Biochemist: The target is a polyketide cyclase/dehydrase from Solirubrobacterales.

Target sequence: MARTTTHVDASPERVFEVLDDARTYEFWVVGSKEIRAVDADWPAVGSSFHHSVGIGPITIKDSTSVLEREPPRRLKLRARARPTGVAHVLFELTPSGNGAACEVAVTEVPVEGPPAWLHNPLQDKLIDARNVETLRRLRWLAERGV

Starting minibinder: SEEERETELRRYLDSSFSFLEGIMPIFFTGKKGGNKAAIDSAKSKSRTLRKSSDSSLAKNPSEVIKALEAIVDELLSQ

Predicted structure:
């Protein structure tokens, strides 16, 4: 599995507002391009948004679903993500700066994708490289709305 | 089978090369914060490795994977 972290100069509540807004995902999640539809009850557990997924010119249509939600600290999603396939994506927010800031961690565990004999550090490094940029964009959006 | 394993490995590596090429301009490019020289070097190394891997993958699969890991490590250290 891969774990990527960043510091955000915004409260956990503010970061979670971005996480709760399905329409923002096309702007901060690397590989999520077009938000086509959002379930009326998003972000309730079991709800989904529907989007185009891919890096570069080739995309597919898929959905991202909420598996677990505990605002403002925790959100777990099921999503299609390159380079692997389907993954569980866990966001964890730890308050800092007396709640004016937070540490955001994303843990990504592939649950469908390449065969087990292909499991190696390269896959985790590629996931980490993508998620470093994803978290940088999340930080930018969250800090701009403070 | 061995043919199936090679097919899966080639697909995995092709996907990995395409992914790495796709994230370089997004992740490491920025007029104010990007390391353009490191990104250009990584692009060149990746393209060279990809071209050479087509003919040598069956002989040196672990070497190709290790070289890719090194490219990613260099980018992540920026």
């Amino acid at each position: 599995m891969a774990r990527t972290t960043t510091h955000v100069d915004a409260s956990p509540e503010r970061v979670f507002e971005v996480l709760d807004d399905a329409r923002t995902y096309e702007f901060w999640v690397v590989g999520s391009k077009e938000i086509r539809a959002v379930d009326a009850d998003w972000p309730a557990v079991g709800s989904s948004f529907h989007h185009s997924v891919g890096i570069g010119p080739i995309t597919i249509k898929d959905s991202t679903s909420v598996l677990e939600r505990e605002p403002p600290r925790r959100l777990k999603l099921r999503a299609r993500a390159r380079p692997t396939g389907v993954a569980h994506v866990l966001f964890e927010l730890t308050p800092s700066g007396n709640g004016a800031a937070c540490e955001v961690a994303v843990t990504e565990v592939p649950v469908e994708g390449p065969p087990a004999w292909l499991h190696n550090p390269l896959q985790d490094k590629l996931i980490d490289a993508r998620n470093v940029e994803t978290l940088r964009r999340l930080r930018w959006l969250a800090e701009r709305g403070v | 089978s061995e043919e199936e394993r090679e097919t899966e490995l080639r697909r995995y590596l092709d996907s990995s090369f395409s992914f790495l090429e796709g994230i370089m301009p997004i992740f490491f490019t920025g007029k104010k914060g990007g390391n353009k020289a490191a990104i250009d070097s990584a692009k060149s190394k990746s393209r060279t490795l990809r071209k050479s891997s087509d003919s040598s993958l069956a002989k040196n699969p672990s070497e190709v994977i290790k070289a890719l890991e090194a490219i990613v490590d260099e980018l992540l250290s920026q």

Structural biologist: The structures and binding outcomes here are all computer predictions, not measurements.

Biochemist: With the starting design as our reference, would Asp73→Thr/Leu76→Trp help or hurt the interaction?

Structural biologist: It is predicted to hurt badly. In the binder's third helix, Asp73 forms a salt bridge with target Lys125, and Leu76 rests against target Ala129. The variant cannot be placed reliably on the target. Losing the charge or crowding in a tryptophan could each be responsible.

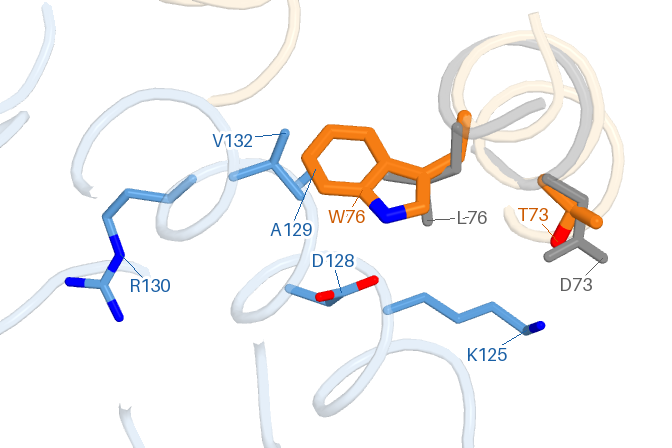
Asp73→Thr/Leu76→Trp laid onto the earlier pose, with old side chains gray, new ones orange, and target Lys125, Asp128, Ala129, Arg130 and Val132 blue. Dashes in these pictures mark polar contacts in a single prediction; only those that persist from model to model count as bonds in the text.

Biochemist: Should Ile23→Phe be considered a gain-of-binding variant?

Structural biologist: No, predicted binding falls sharply. Ile23, in the binder's first helix, lies against target Ile55, whereas phenylalanine leaves no dependable binding arrangement. The aromatic ring may be too bulky for this spot.

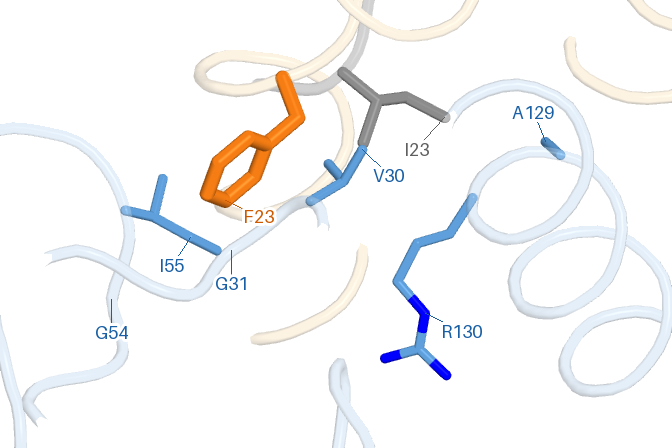
Ile23→Phe near target Val30, Ile55, Ala129 and Arg130.

Biochemist: Where does Glu8→Gln land relative to the reference?

Structural biologist: On par in the predictions, so it is not adopted. Glu8, in the binder's first helix, touches target Pro115 and hydrogen-bonds to target Trp117. Glutamine does both and also leans on that tryptophan, suggesting the negative charge matters little.

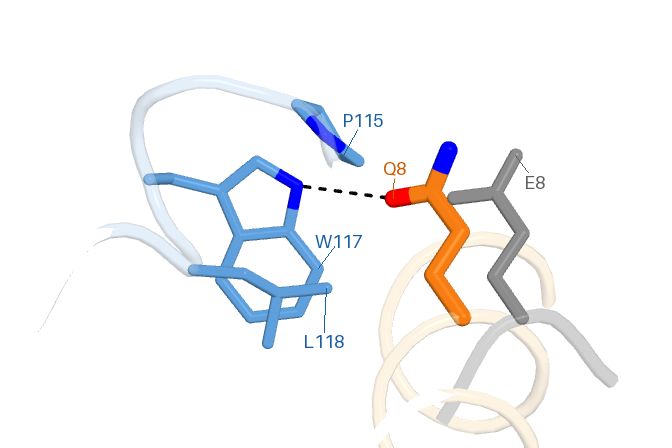
Glu8→Gln with target Pro115, Trp117 and Leu118.

Biochemist: Does Glu69→Ser weaken or strengthen the binder's grip?

Structural biologist: It weakens the modelled grip. From the binder's third helix, Glu69 lies along target Leu122 and Lys125 and hydrogen-bonds to the Leu122 backbone. Serine seems too short and only grazes them. Binder Arg5 also loses target Trp117, and binder Tyr12 loses its hydrogen bond to target Asn120.

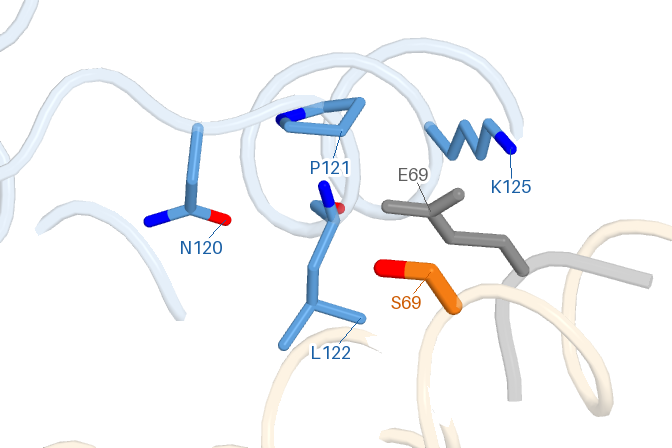
Glu69→Ser with target Asn120, Pro121, Leu122 and Lys125.

Biochemist: Would Glu8→Phe be worth keeping?

Structural biologist: Yes, predicted binding improves greatly, and this becomes the reference. Phenylalanine gives up the hydrogen bond to target Trp117 but nestles against Pro115, Trp117 and Leu118 in that target loop. Since removing the charge with glutamine changes little, the benefit probably comes from covering this hydrophobic patch with a nonpolar ring.

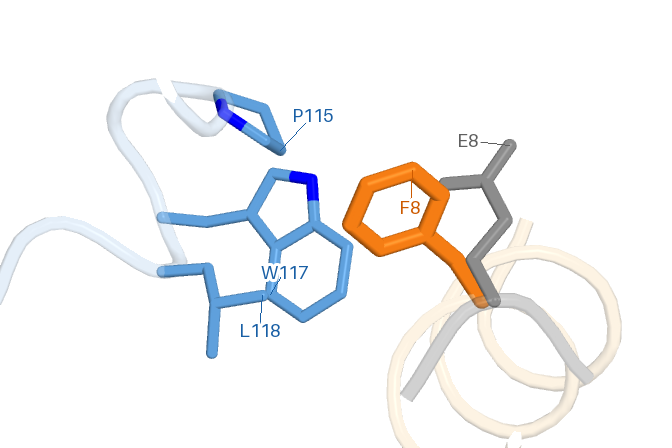
Glu8→Phe with target Pro115, Trp117 and Leu118.

Biochemist: Should Gly22→Ser/Asp73→Tyr go into affinity maturation?

Structural biologist: No, it is expected to undermine binding severely. Binder Gly22 only brushes target Ile55, while binder Asp73 pairs with target Lys125. Tyrosine cannot supply that salt bridge, but with two substitutions and no trustworthy model of the complex, the cause stays open.

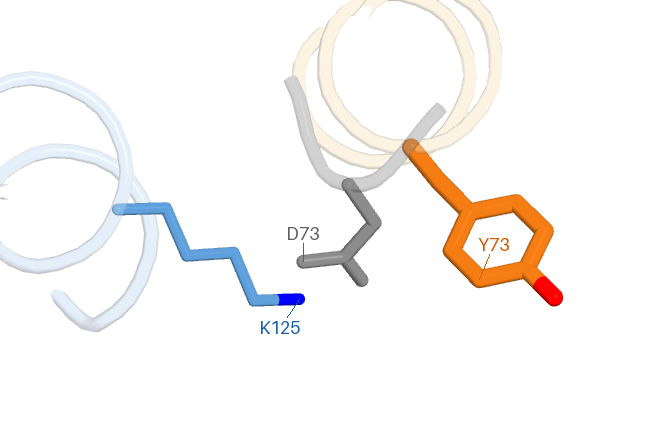
Asp73→Tyr beside target Lys125.

Biochemist: Would Phe8→Lys/Tyr12→Phe help or hurt?

Structural biologist: It hurts considerably in the predictions. Binder Lys8 keeps target Pro115 but gives up Trp117 and Leu118. Binder Phe12 still meets target Leu118 and Leu122, yet lacks the hydroxyl that bonds to target Asn120. Either loss could matter.

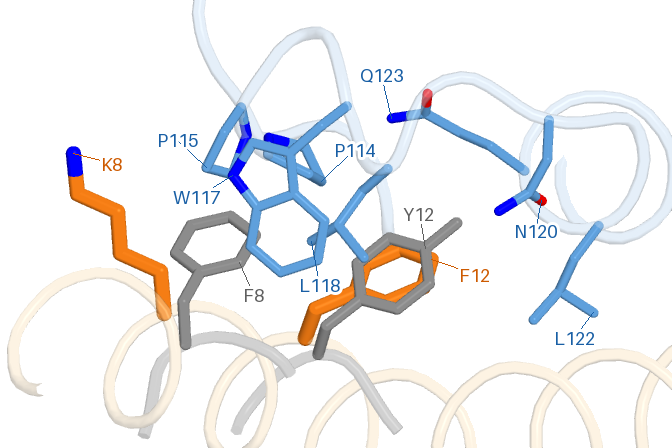
Phe8→Lys/Tyr12→Phe with target Pro115, Trp117, Leu118, Asn120 and Leu122.

Biochemist: Is Tyr12→Phe alone a gain-of-binding variant?

Structural biologist: No, it shows a large predicted loss. The ring stays against target Leu118 and Leu122, but the hydrogen bond to target Asn120 and the contact with Gln123 disappear. Only the hydroxyl differs, so it appears to be an important polar anchor amid the hydrophobic packing.

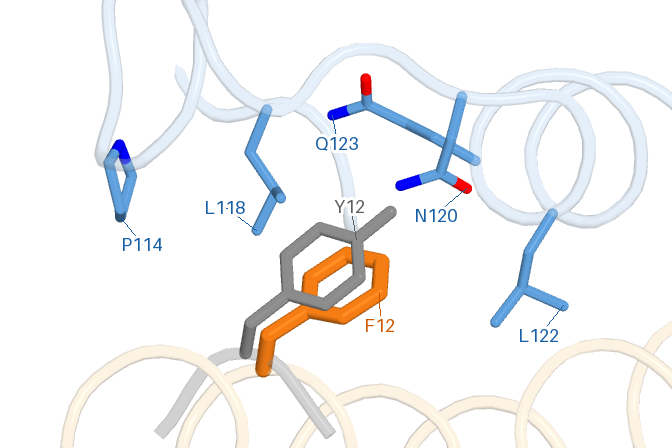
Tyr12→Phe with target Leu118, Asn120, Leu122 and Gln123.

Biochemist: Where does Arg5→Ser land against the reference?

Structural biologist: Far below it in computed binding. Arg5, early in the binder's first helix, lies against target Trp117, while serine makes no lasting contact. Arginine's long chain and flat, charged tip suit an aromatic ring, which serine probably cannot reach.

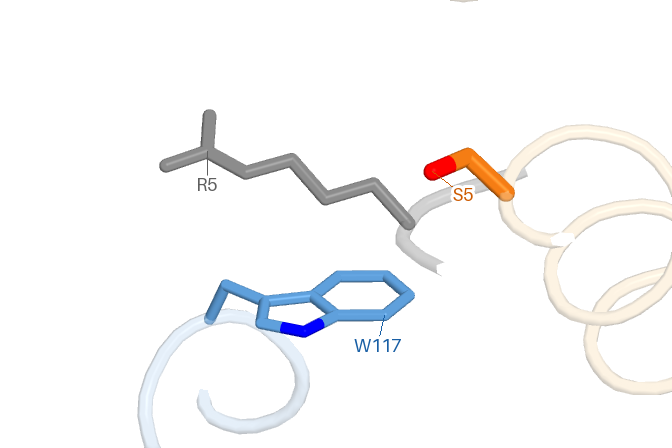
Arg5→Ser beside target Trp117.

Biochemist: Does Ile23→Leu/Lys31→Arg loosen or tighten the grip?

Structural biologist: It is predicted to tighten it, and both substitutions enter the reference. Binder Leu23 keeps target Ala129 and trades target Ile55 for Arg130. In the binder's loop, Arg31 just reaches target Val132, where lysine has no stable contact. Leucine's different branching may suit the target helix better, but neither substitution can be credited alone.

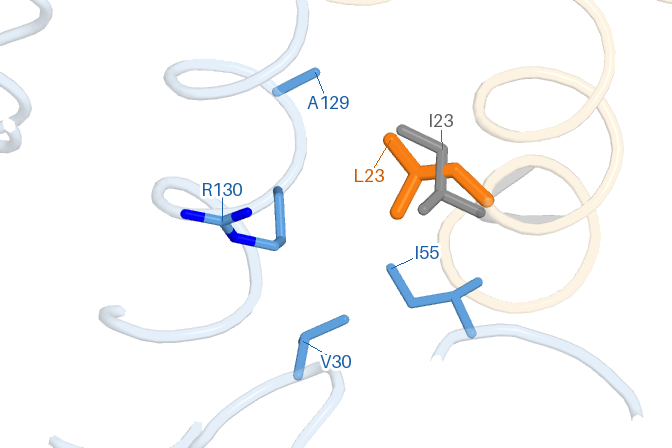
Ile23→Leu with target Val30, Ile55, Ala129 and Arg130.

Biochemist: Is Leu9→Ile worth adopting?

Structural biologist: Not especially; predicted binding barely changes, so leucine stays. Binder Leu9 touches target Leu118, and isoleucine adds target Trp117. The two are similarly sized and hydrophobic, and the added contact brings no evident benefit.

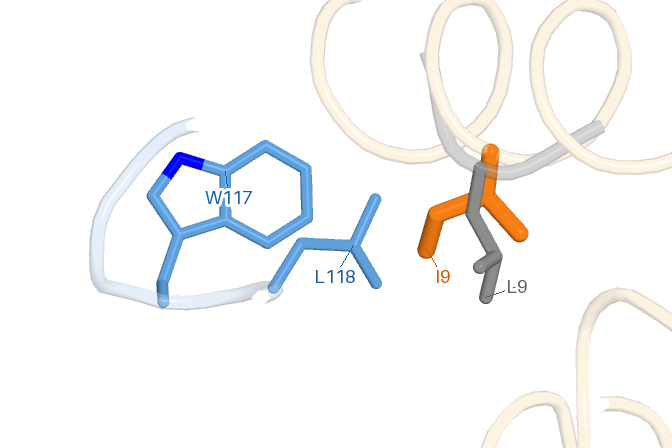
Leu9→Ile with target Trp117 and Leu118.

Biochemist: Does Phe27→Met/Thr29→Glu belong in affinity maturation?

Structural biologist: Yes, it boosts modelled binding and becomes the reference. In the binder's loop, Phe27 sits against target Ala129, whereas methionine only skims Ala129 and Glu133. Binder Thr29 has no steady partner, but glutamate makes a salt bridge with target Arg137 and a backbone hydrogen bond with target Arg136. Binder Phe28 also gains a backbone hydrogen bond with target Glu133. These polar links plausibly explain the gain, though either substitution could help position the loop.

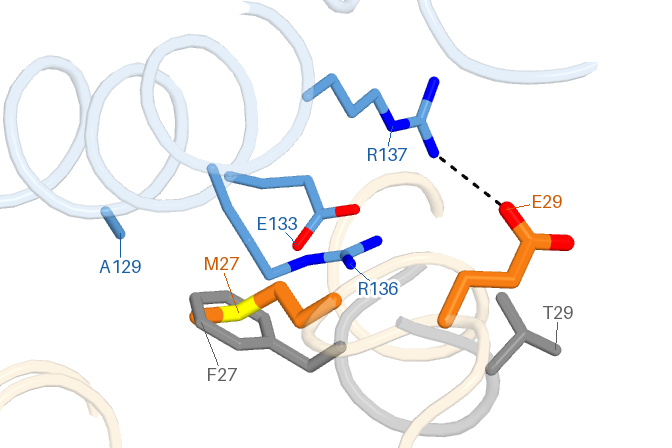
Phe27→Met/Thr29→Glu with target Ala129, Glu133, Arg136 and Arg137.

Biochemist: Would Glu29→Lys/Leu76→Tyr help or hurt the interaction?

Structural biologist: It is predicted to hurt a great deal. With Lys29, the binder's loop loses its links to target Glu133, Arg136 and Arg137, perhaps because the arginines repel it. Binder Tyr76 leaves target Lys125 but reaches Val132 and hydrogen-bonds to Asp128 and Ala129. Those additions do not rescue the pair, and tyrosine's own effect is unknown.

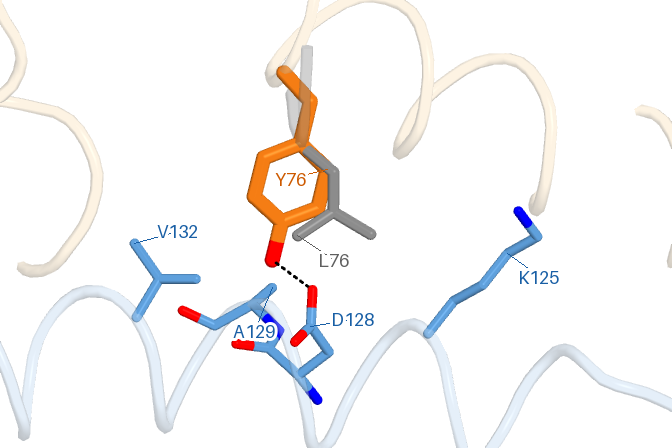
Leu76→Tyr with target Lys125, Asp128, Ala129 and Val132.

Biochemist: Does Arg5→Asn/Asp73→Glu count as a gain-of-binding variant?

Structural biologist: No, computed binding drops steeply. Yet binder Asn5 still touches target Trp117 and adds a hydrogen bond, and binder Glu73 keeps the salt bridge to target Lys125. These local contacts do not explain the drop. Hydrogen bonds lost elsewhere may contribute, from binder Tyr12 to target Asn120 and from binder Ser16 to target Gln123.

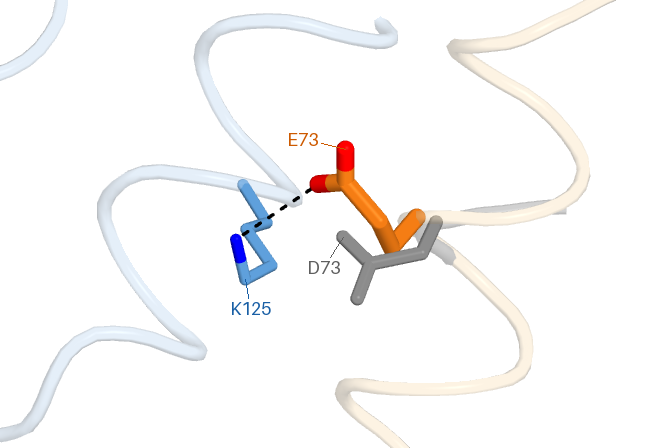
Asp73→Glu beside target Lys125.

Biochemist: How does Tyr12→Phe/Glu69→Leu compare with the reference?

Structural biologist: It lands far below in the predictions. Binder Leu69 retains glutamate's contacts with target Pro121, Leu122 and Lys125. Binder Phe12 loses hydrogen bonds to target Asn120 and Gln123, and binder Ser16 and Phe28 lose theirs too. The missing hydroxyl is the likely culprit, given its earlier effect alone, though leucine may add to the damage.

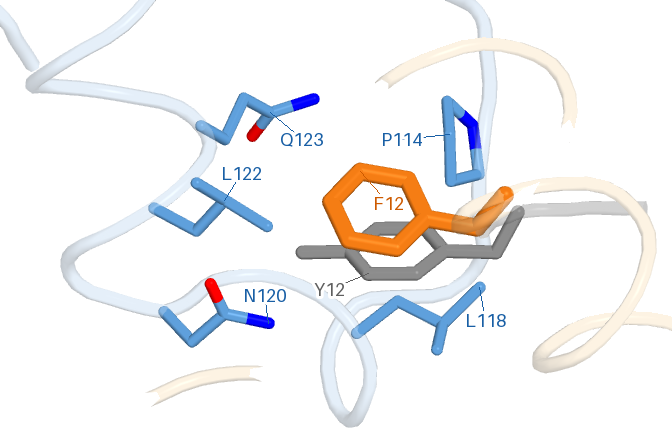
Tyr12→Phe with target Pro114, Leu118, Asn120, Leu122 and Gln123.

Biochemist: Does Val72→Met weaken or strengthen the hold on the target?

Structural biologist: It greatly weakens the predicted hold. Both side chains meet target Lys125 and Leu126 from the binder's third helix. With methionine, however, binder Tyr12 stops packing against target Gln123, binder Ser16 loses its bond to that residue, and binder Leu20 leaves target Leu126. The longer chain may nudge the binder's first helix out of place.

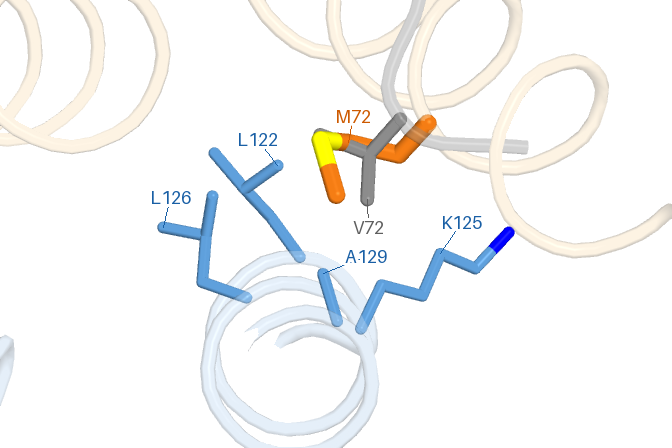
Val72→Met with target Leu122, Lys125, Leu126 and Ala129.

Biochemist: If Phe19→Met were adopted, would it be worth keeping?

Structural biologist: No, expected binding declines. Binder Phe19 sits among target Ile55, Arg82, Pro83, Leu126 and Arg130. Methionine keeps most of these, exchanging Arg82 for Ile127, while binder Tyr12 loses target Leu122 and its hydrogen bond to Gln123. A flexible chain probably fills this site less well than a broad, rigid ring.

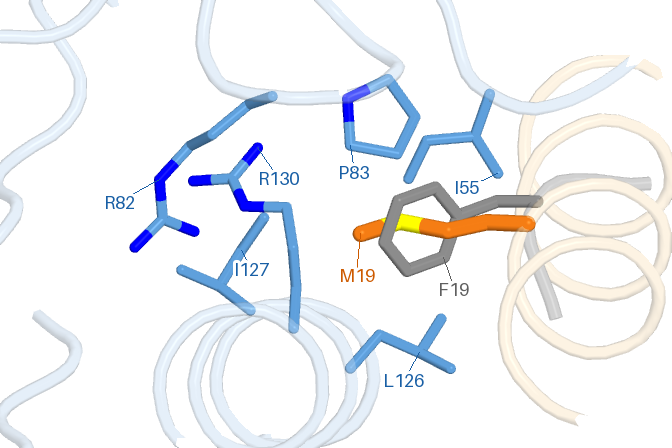
Phe19→Met with target Ile55, Arg82, Pro83, Leu126, Ile127 and Arg130.

Biochemist: Which design is best overall?

Structural biologist: The one carrying Glu8→Phe/Ile23→Leu/Phe27→Met/Thr29→Glu/Lys31→Arg. Its predicted binding is far better than the starting design's, and its interface is modelled with confidence.

Final sequence: SEEERETFLRRYLDSSFSFLEGLMPIMFEGRKGGNKAAIDSAKSKSRTLRKSSDSSLAKNPSEVIKALEAIVDELLSQ

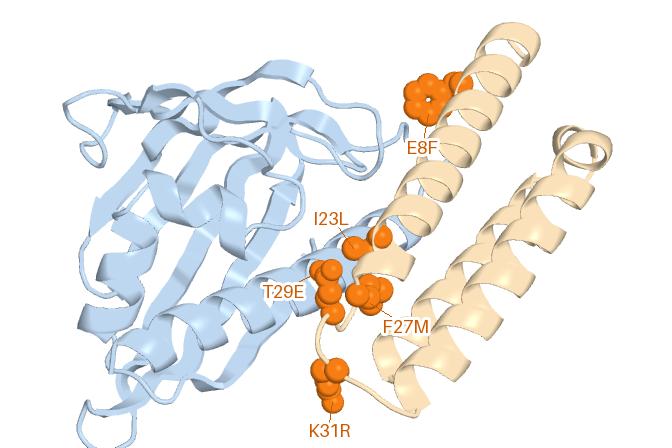
The final complex, with the target pale blue, the binder pale orange and side chains that differ from the start as orange spheres.

Biochemist: What does this target want from a binder?

Structural biologist: Along the binder's first helix, the predictions favor a long arginine at position 5 and a nonpolar ring at 8, covering the target loop around Trp117. They favor tyrosine at 12, with its hydroxyl available to target Asn120 and Gln123, and phenylalanine at 19 against target Ile55, Pro83 and Leu126. Position 23 appears to suit a medium-sized aliphatic residue.

In the binder's loop, they favor an acidic residue at 29 facing target Arg137. On the third helix, they favor a residue at 69 long enough to reach target Leu122, and a compact valine at 72. The best design also keeps Asp73 against target Lys125 and Leu76 against target Ala129, although the evidence for positions 29, 73 and 76 comes only from paired substitutions.

The predictions argue against serine at binder positions 5 or 69, phenylalanine at 12 or 23, methionine at 19 or 72, and, less certainly, lysine at 8 or 29.